The target is an NlpC/P60 domain-containing protein from Ligilactobacillus equi.

Target sequence: MDTASLLAYAQNFIGTPYQWGGSTPAGFDCSGFTQYVFSHFGKNIGRTTYQQQYAGTRISVDQAQPGDLLFWGDSPYHVAIYLGNGQYISAPTYGQTVSIQSMAYYYPSFAVRVN

Starting minibinder sequence: QVKKRVSMDKISKVLKGENFQDVSRFMNLLSQVSEEGELDYSEFLSLKEEKYDEFPSLFDKVEELFKKQ

Backbone model:
Amino acid sequence: MDTASLLAYAQNFIGTPYQWGGSTPAGFDCSGFTQYVFSHFGKNIGRTTYQQQYAGTRISVDQAQPGDLLFWGDSPYHVAIYLGNGQYISAPTYGQTVSIQSMAYYYPSFAVRVN
Amino acid sequence: QVKKRVSMDKISKVLKGENFQDVSRFMNLLSQVSEEGELDYSEFLSLKEEKYDEFPSLFDKVEELFKKQ
């Protein structure tokens, strides 16, 4: 899997509204967005944030690399795709759209490198 | 007893105009205790008791929404 291609694909969805339970470009929740992007590259990471934490190798945030999943909460409740340089792309929450944000404002708990 | 519930979509609307990063962090906090896009007043109050000082104005705005029901 080409990480650069995955990240470019993810960025095509900037502006897509957050929609609870959404897993298509009509609207995404956090794990629906990550699932949609990874499935395009043949990776089945699961539907829920809880399932996605097991989609690969758990890594500390310090060691995260572009394309890794980032998780918030030890029993995770939120997931995003790391872009590198302290930035991530996510479907953030109700009333917001897929966008790039900085870890400086909201630091994740751990990362997962998808198998 | 009336069981007070508010949708997360409605909550997001009352928080329009607030700081984007604060709203994002706050709404994700609420989502930890919400169910199917709905938030119970009891769960909201439990979070408020624990986390009020982190988001005082946002908690106040959402509490006003519950009280209007």

All structures and binding effects here are model predictions, and experiments might show something different.

Q: The first step substitutes Q to H at position 21, where the binder's second helix rests against target Y105. What happens?

A: The variant scores far below the starting design, which remains the template. No reliable pose emerges, and the contacts do not explain the loss.

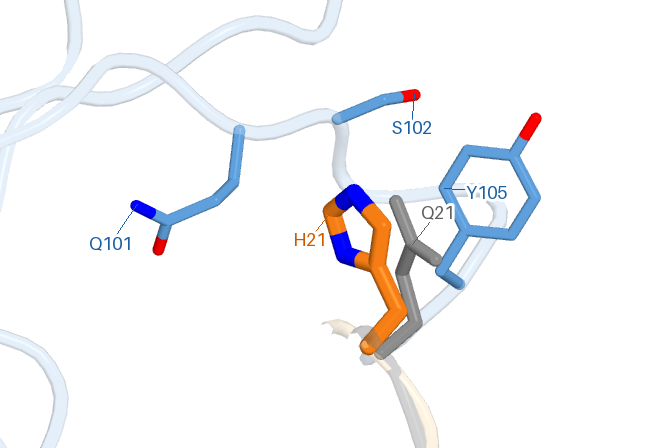
Q to H at position 21 is overlaid on the template's pose near target Q101 and Y105, with the old side chain gray, the new one orange and target residues blue. Throughout, dashed lines are the polar contacts of just the one model drawn; the discussion ignores those that don't recur across predictions.

Q: Binder M27, in the second helix, lies against target T93 and Y94. How does M to I at position 27 fare?

A: Predicted affinity decreases sharply, with no dependable placement of the binder. Isoleucine is also hydrophobic, but its branched shape may not follow this target loop as flexible methionine can.

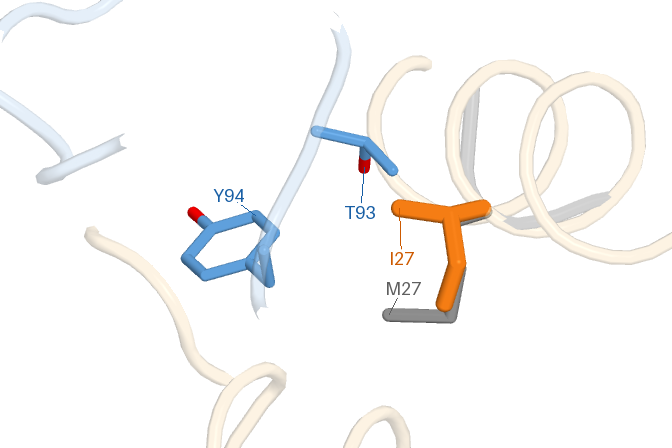
M to I at position 27 is overlaid on the template's pose beside target T93 and Y94.

Q: What about M to K at position 27, facing the same two target residues?

A: This variant badly underperforms in silico, and its pose is uncertain. Lysine keeps the flexibility but probably brings a charge into a nonpolar contact.

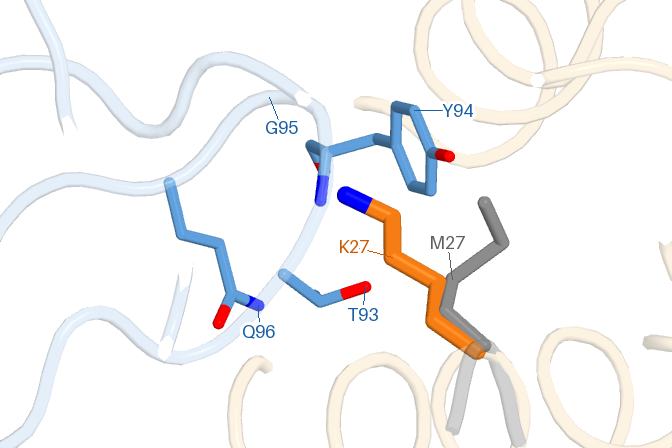
M to K at position 27 is overlaid on the template's pose along target T93 to Q96.

Q: In the second helix, binder N28 touches target Y77 and H78 and hydrogen-bonds to the backbone of target P92. What does N to Y at position 28 do?

A: The modelled interaction gets weaker, and the binder has no clear pose. A bulky tyrosine probably cannot reproduce the small amide's hydrogen bond.

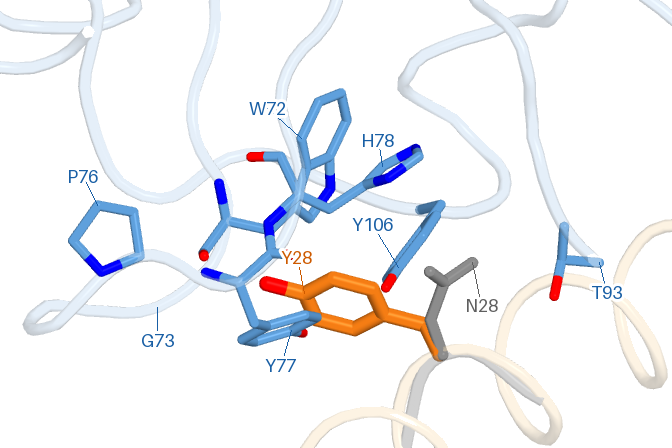
N to Y at position 28 is overlaid on the template's pose near target Y77 and H78.

Q: Binder R25, also in the second helix, leans on target Y106, while binder M27 meets target T93 and Y94. What follows from R to L at position 25 with M to F at position 27?

A: The pair is expected to reduce affinity greatly and yields no trustworthy pose. Losing arginine's reach or replacing methionine with a rigid ring could be responsible, but the effects cannot be separated.

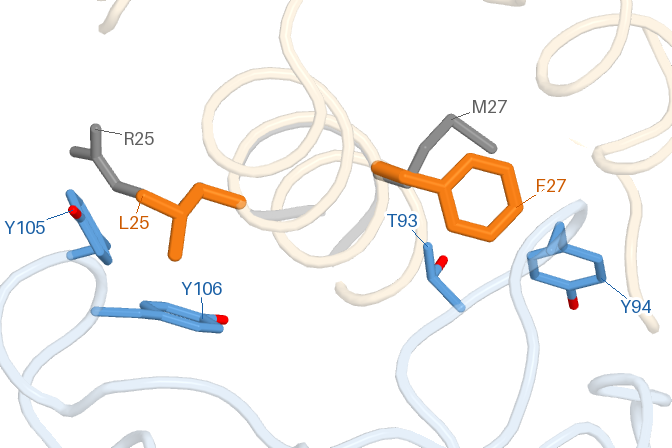
R to L at position 25 and M to F at position 27 are overlaid on the template's pose near target Y94 and Y106.

Q: E36, in a binder loop, lies against target W20. How does E to D at position 36 compare?

A: It scores about level with the template and is not adopted. Aspartate still touches the tryptophan, so shortening the side chain while keeping its charge seems to matter little.

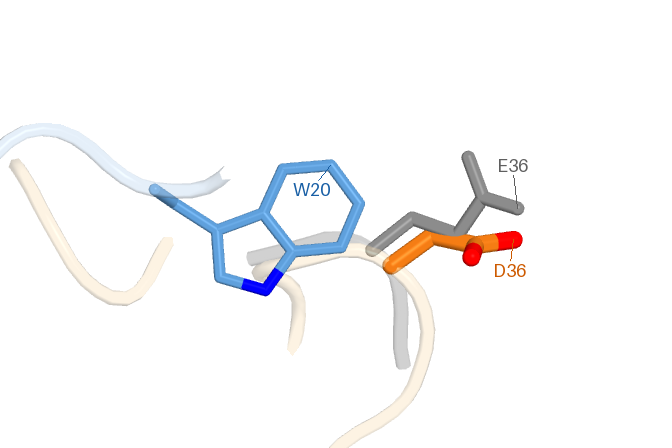
E to D at position 36 is shown beside target W20.

Q: Binder Q32, in the second helix, contacts target Y77. What is the effect of Q to N at position 32?

A: Predicted affinity decreases, and the pose becomes unreliable. Asparagine keeps the amide but may be too short to lie along the ring.

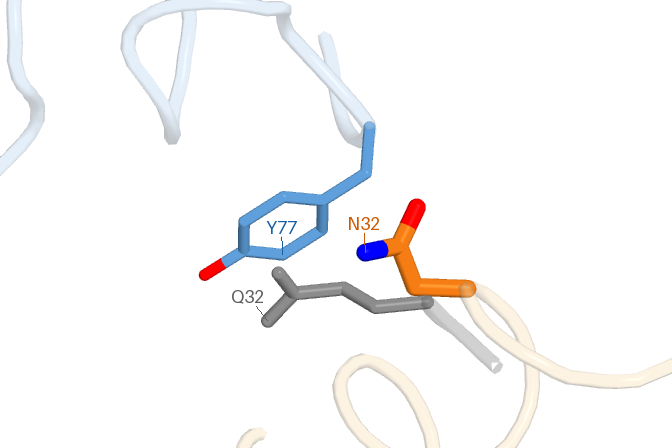
Q to N at position 32 is shown with target Y77.

Q: S12, in the binder's first helix, sits against target Y94. What happens with S to E at position 12?

A: The modelled interaction gets much weaker, leaving no convincing pose. A longer, charged side chain probably crowds the tyrosine's loop.

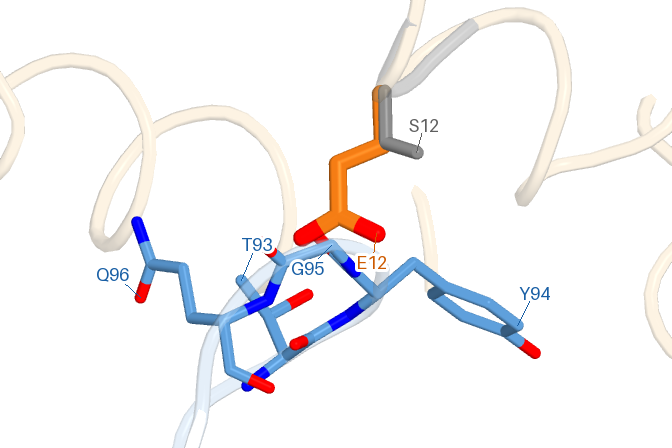
S to E at position 12 is overlaid on the template's pose near target Y94 and G95.

Q: Binder S24, in the second helix, only grazes target P92, T93 and Q96. How does S to V at position 24 fare?

A: It outperforms the starting design in silico and becomes the template. Valine settles against target P92 and Y106. This added nonpolar contact apparently outweighs the loss of a backbone hydrogen bond between binder F20 and target Q96.

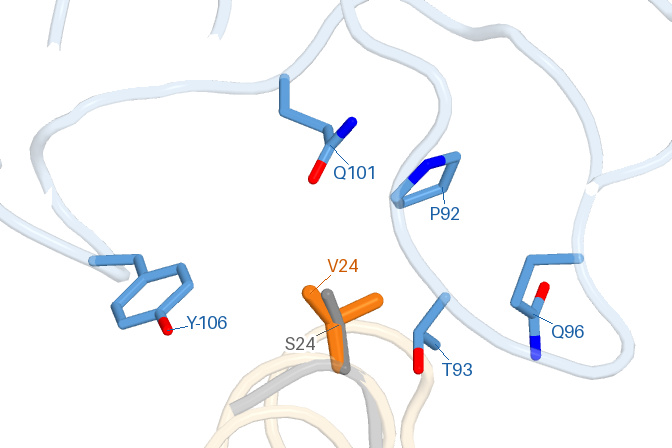
S to V at position 24 is shown among target P92, T93, Q96 and Y106.

Q: M8, in the binder's first helix, rests on target Y94. What does M to Q at position 8 do?

A: The variant scores far below the template and cannot be placed reliably. Glutamine has a similar length, but its polar tip is probably a poorer cover for the ring.

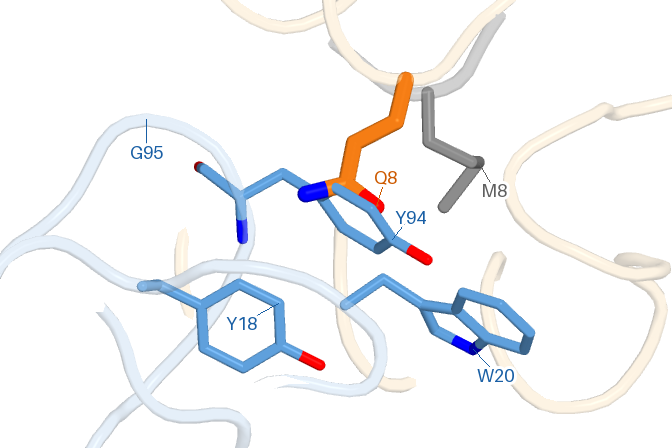
M to Q at position 8 is overlaid on the template's pose near target W20 and Y94.

Q: Binder E36 still lies against target W20. What follows from E to Q at position 36?

A: This substitution is expected to enhance affinity, and it joins the template. The tryptophan contact persists. Since aspartate made little difference, the likely benefit is removing a negative charge beside the electron-rich ring.

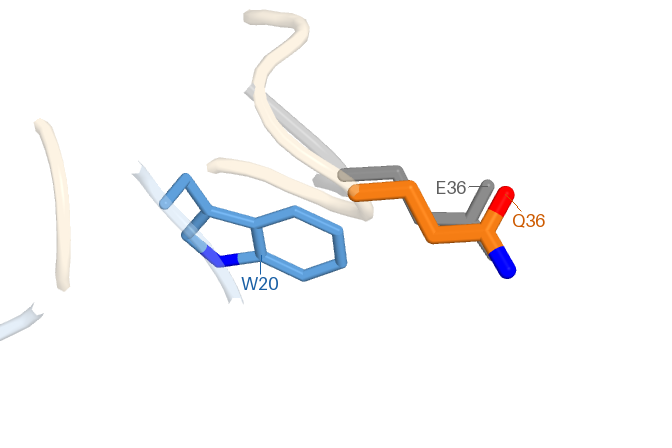
E to Q at position 36 is shown beside target W20.

Q: Binder Q32 touches target Y77. How does Q to F at position 32 compare?

A: Predicted affinity decreases steeply, with no credible pose. Both a shorter amide and a bulky ring fall short, suggesting that glutamine's combination of reach and slenderness matters.

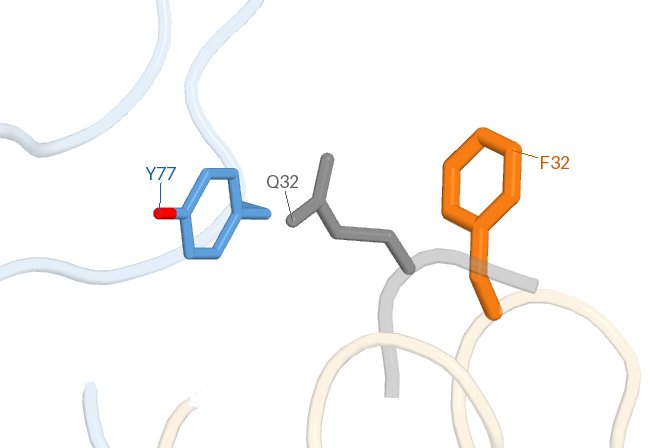
Q to F at position 32 is shown with target Y77.

Q: In the second helix, binder F20 covers target Q96 and Q101, and binder R25 meets target Y106. What happens with F to M at position 20 plus R to H at position 25?

A: The pair scores far below the template. Histidine keeps target Y106 and gains contact and a hydrogen bond with target Y77. However, methionine retains only target Q96, and binder Q36 leaves target W20. Those losses may outweigh the new bond, though neither substitution is isolated.

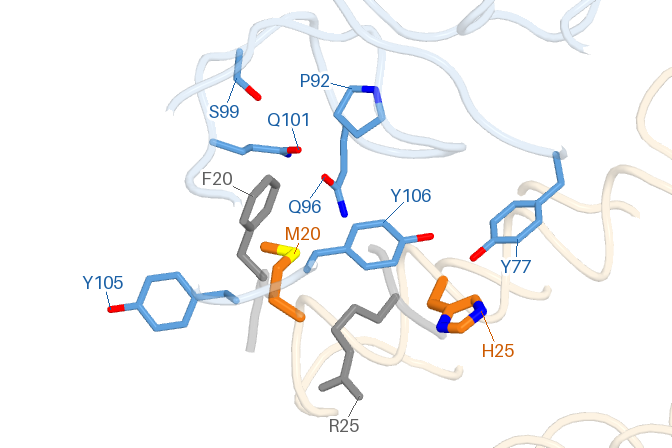
F to M at position 20 and R to H at position 25 are shown with target Y77, Q96, Q101 and Y106.

Q: Binder S31, in the second helix, just brushes target Y94. What is the effect of S to D at position 31?

A: The modelled interaction gets stronger, and D31 is carried forward. Aspartate both lies against the tyrosine and hydrogen-bonds to it, probably because it reaches farther than serine and is a good acceptor.

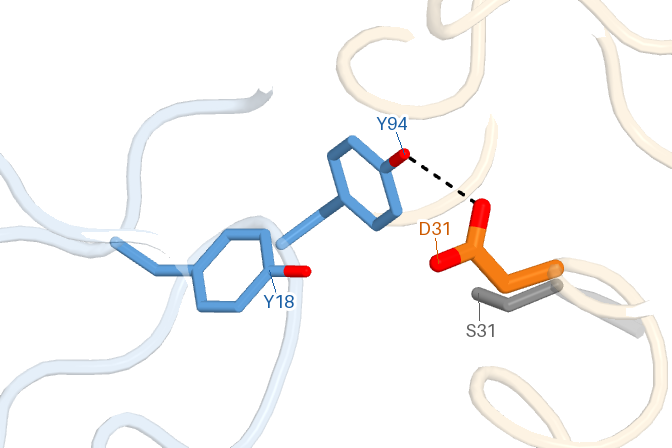
S to D at position 31 is shown with target Y18 and Y94.

Q: G37, in the binder loop, makes only slight contact with target W20 and Y94. How does G to M at position 37 fare?

A: It underperforms the template in silico. Methionine contacts both rings, but binder Q36 loses its hold on target W20, as though the long side chain displaces its neighbour.

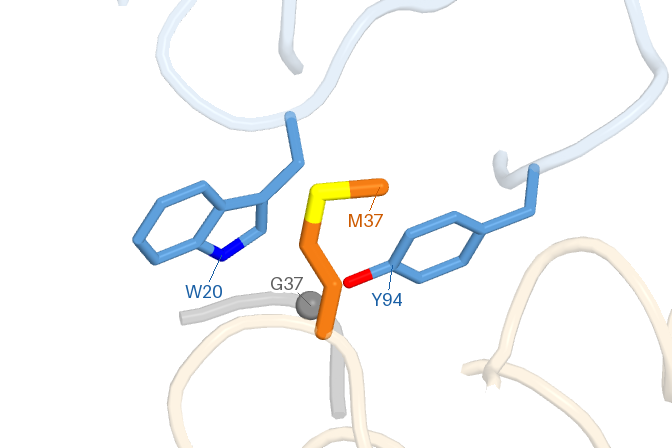
G to M at position 37 is shown with target W20 and Y94.

Q: Binder M8 rests on target Y94. What about M to I at position 8?

A: The substitution is expected to reduce affinity considerably, and the pose is unresolved. Taken with the glutamine result, this suggests a need for a side chain that is both nonpolar and unbranched.

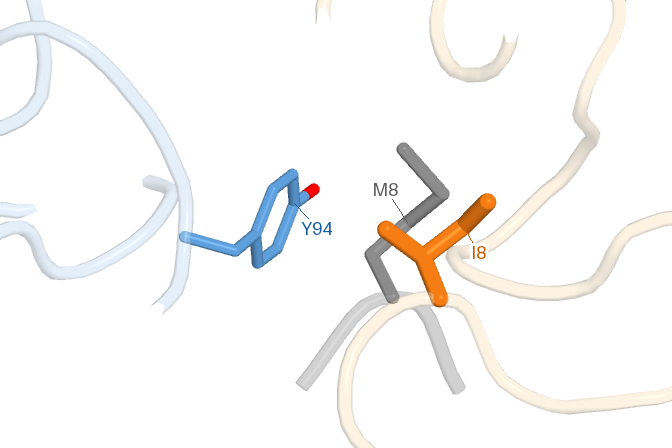
M to I at position 8 is overlaid on the template's pose beside target Y94.

Q: Binder Q21 touches target Y105, and binder G37 skims target W20 and Y94. What follows from Q to H at position 21 with G to A at position 37?

A: Predicted affinity increases, and both enter the template. Histidine keeps the contact with target Y105, while alanine meets both target W20 and Y94, plausibly filling a small gap. Neither can take sole credit. H21 alone fares very poorly in the starting design, so its effect may depend on the surrounding sequence.

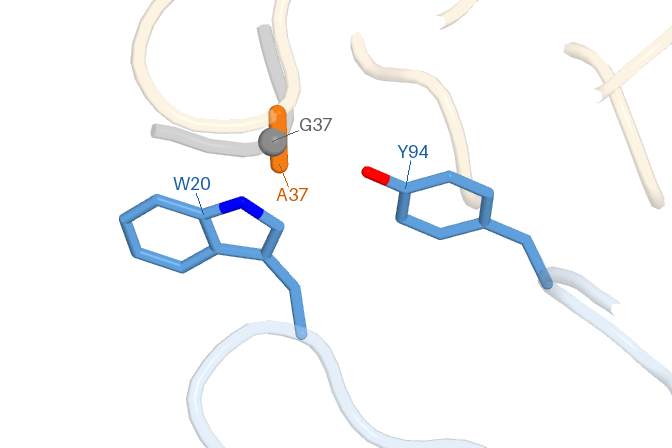
G to A at position 37 is shown with target W20 and Y94.

Q: Binder Q36 lies on target W20, and binder A37 touches target W20 and Y94. What happens with Q to S at position 36 plus A to V at position 37?

A: The variant scores below the template. Serine only skims the two rings, and valine keeps just target W20. Binder N28 gains a hydrogen bond to target Y106 but loses the one to target P92. Binder R25 loses its bond to the target Y105 backbone, and binder D31 its bond to target Y94. Together, the substitutions may shift how the helix sits.

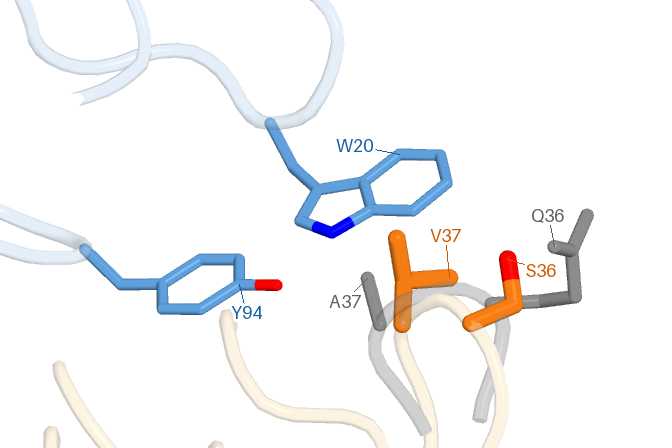
Q to S at position 36 and A to V at position 37 are shown with target W20 and Y94.

Q: Binder R25 leans on target Y106 and hydrogen-bonds to the target Y105 backbone, while binder A37 touches target W20 and Y94. How does R to A at position 25 with A to V at position 37 compare?

A: The modelled interaction gets far weaker, so the template stands. A25 still touches target Y106 but cannot make arginine's hydrogen bond, and V37 again misses target Y94. Either loss could contribute.

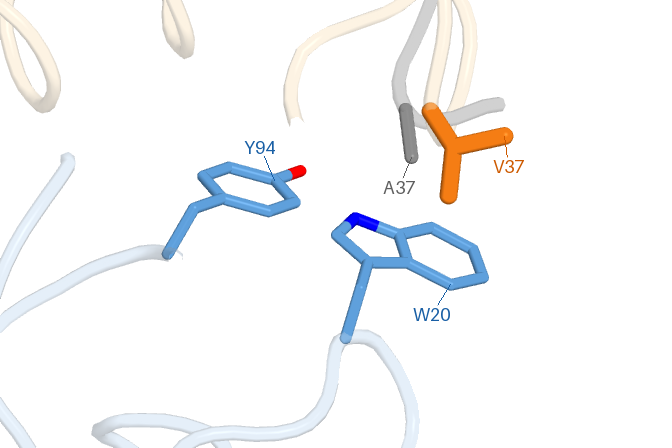
A to V at position 37 is shown with target W20 and Y94.

The best design carries H21, V24, D31, Q36 and A37. It scores far above the starting design and has a confidently predicted interface.

Final sequence: QVKKRVSMDKISKVLKGENFHDVVRFMNLLDQVSEQAELDYSEFLSLKEEKYDEFPSLFDKVEELFKKQ

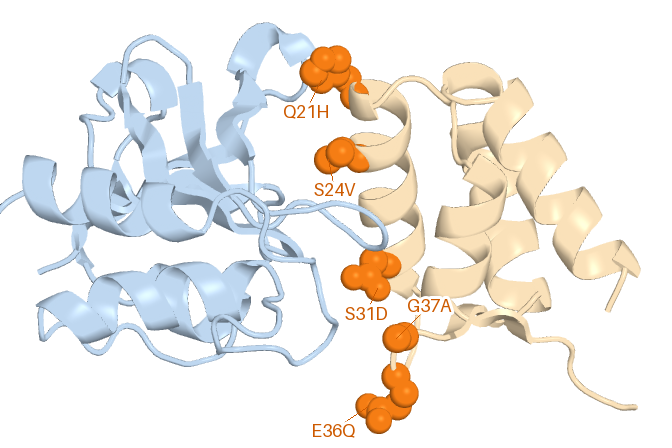
The whole final complex shows the target in pale blue, the binder in pale orange and the side chains that differ from the start as orange spheres.

The predictions favor a binder that surrounds target Y94, using flexible methionines at positions 8 and 27, a small serine at 12 and a hydrogen-bonding aspartate at 31. Beside target W20, they favor neutral glutamine at binder position 36 and a small alanine at 37, although the alanine is tested only alongside H21.

Along the second helix, they favor a compact nonpolar valine at 24 against target P92 and Y106, asparagine at 28 bonding to the target P92 backbone, and glutamine at 32 reaching target Y77. Binder F20 against target Q96 and Q101, and binder H21 and R25 against target Y105, are also worth keeping, though their support comes only from paired substitutions.

The predictions argue against branched or polar replacements for the two methionines, glutamate at 12, aromatic rings at 28 or 32, a shorter amide at 32, negative charge at 36 and anything bulkier than alanine at 37.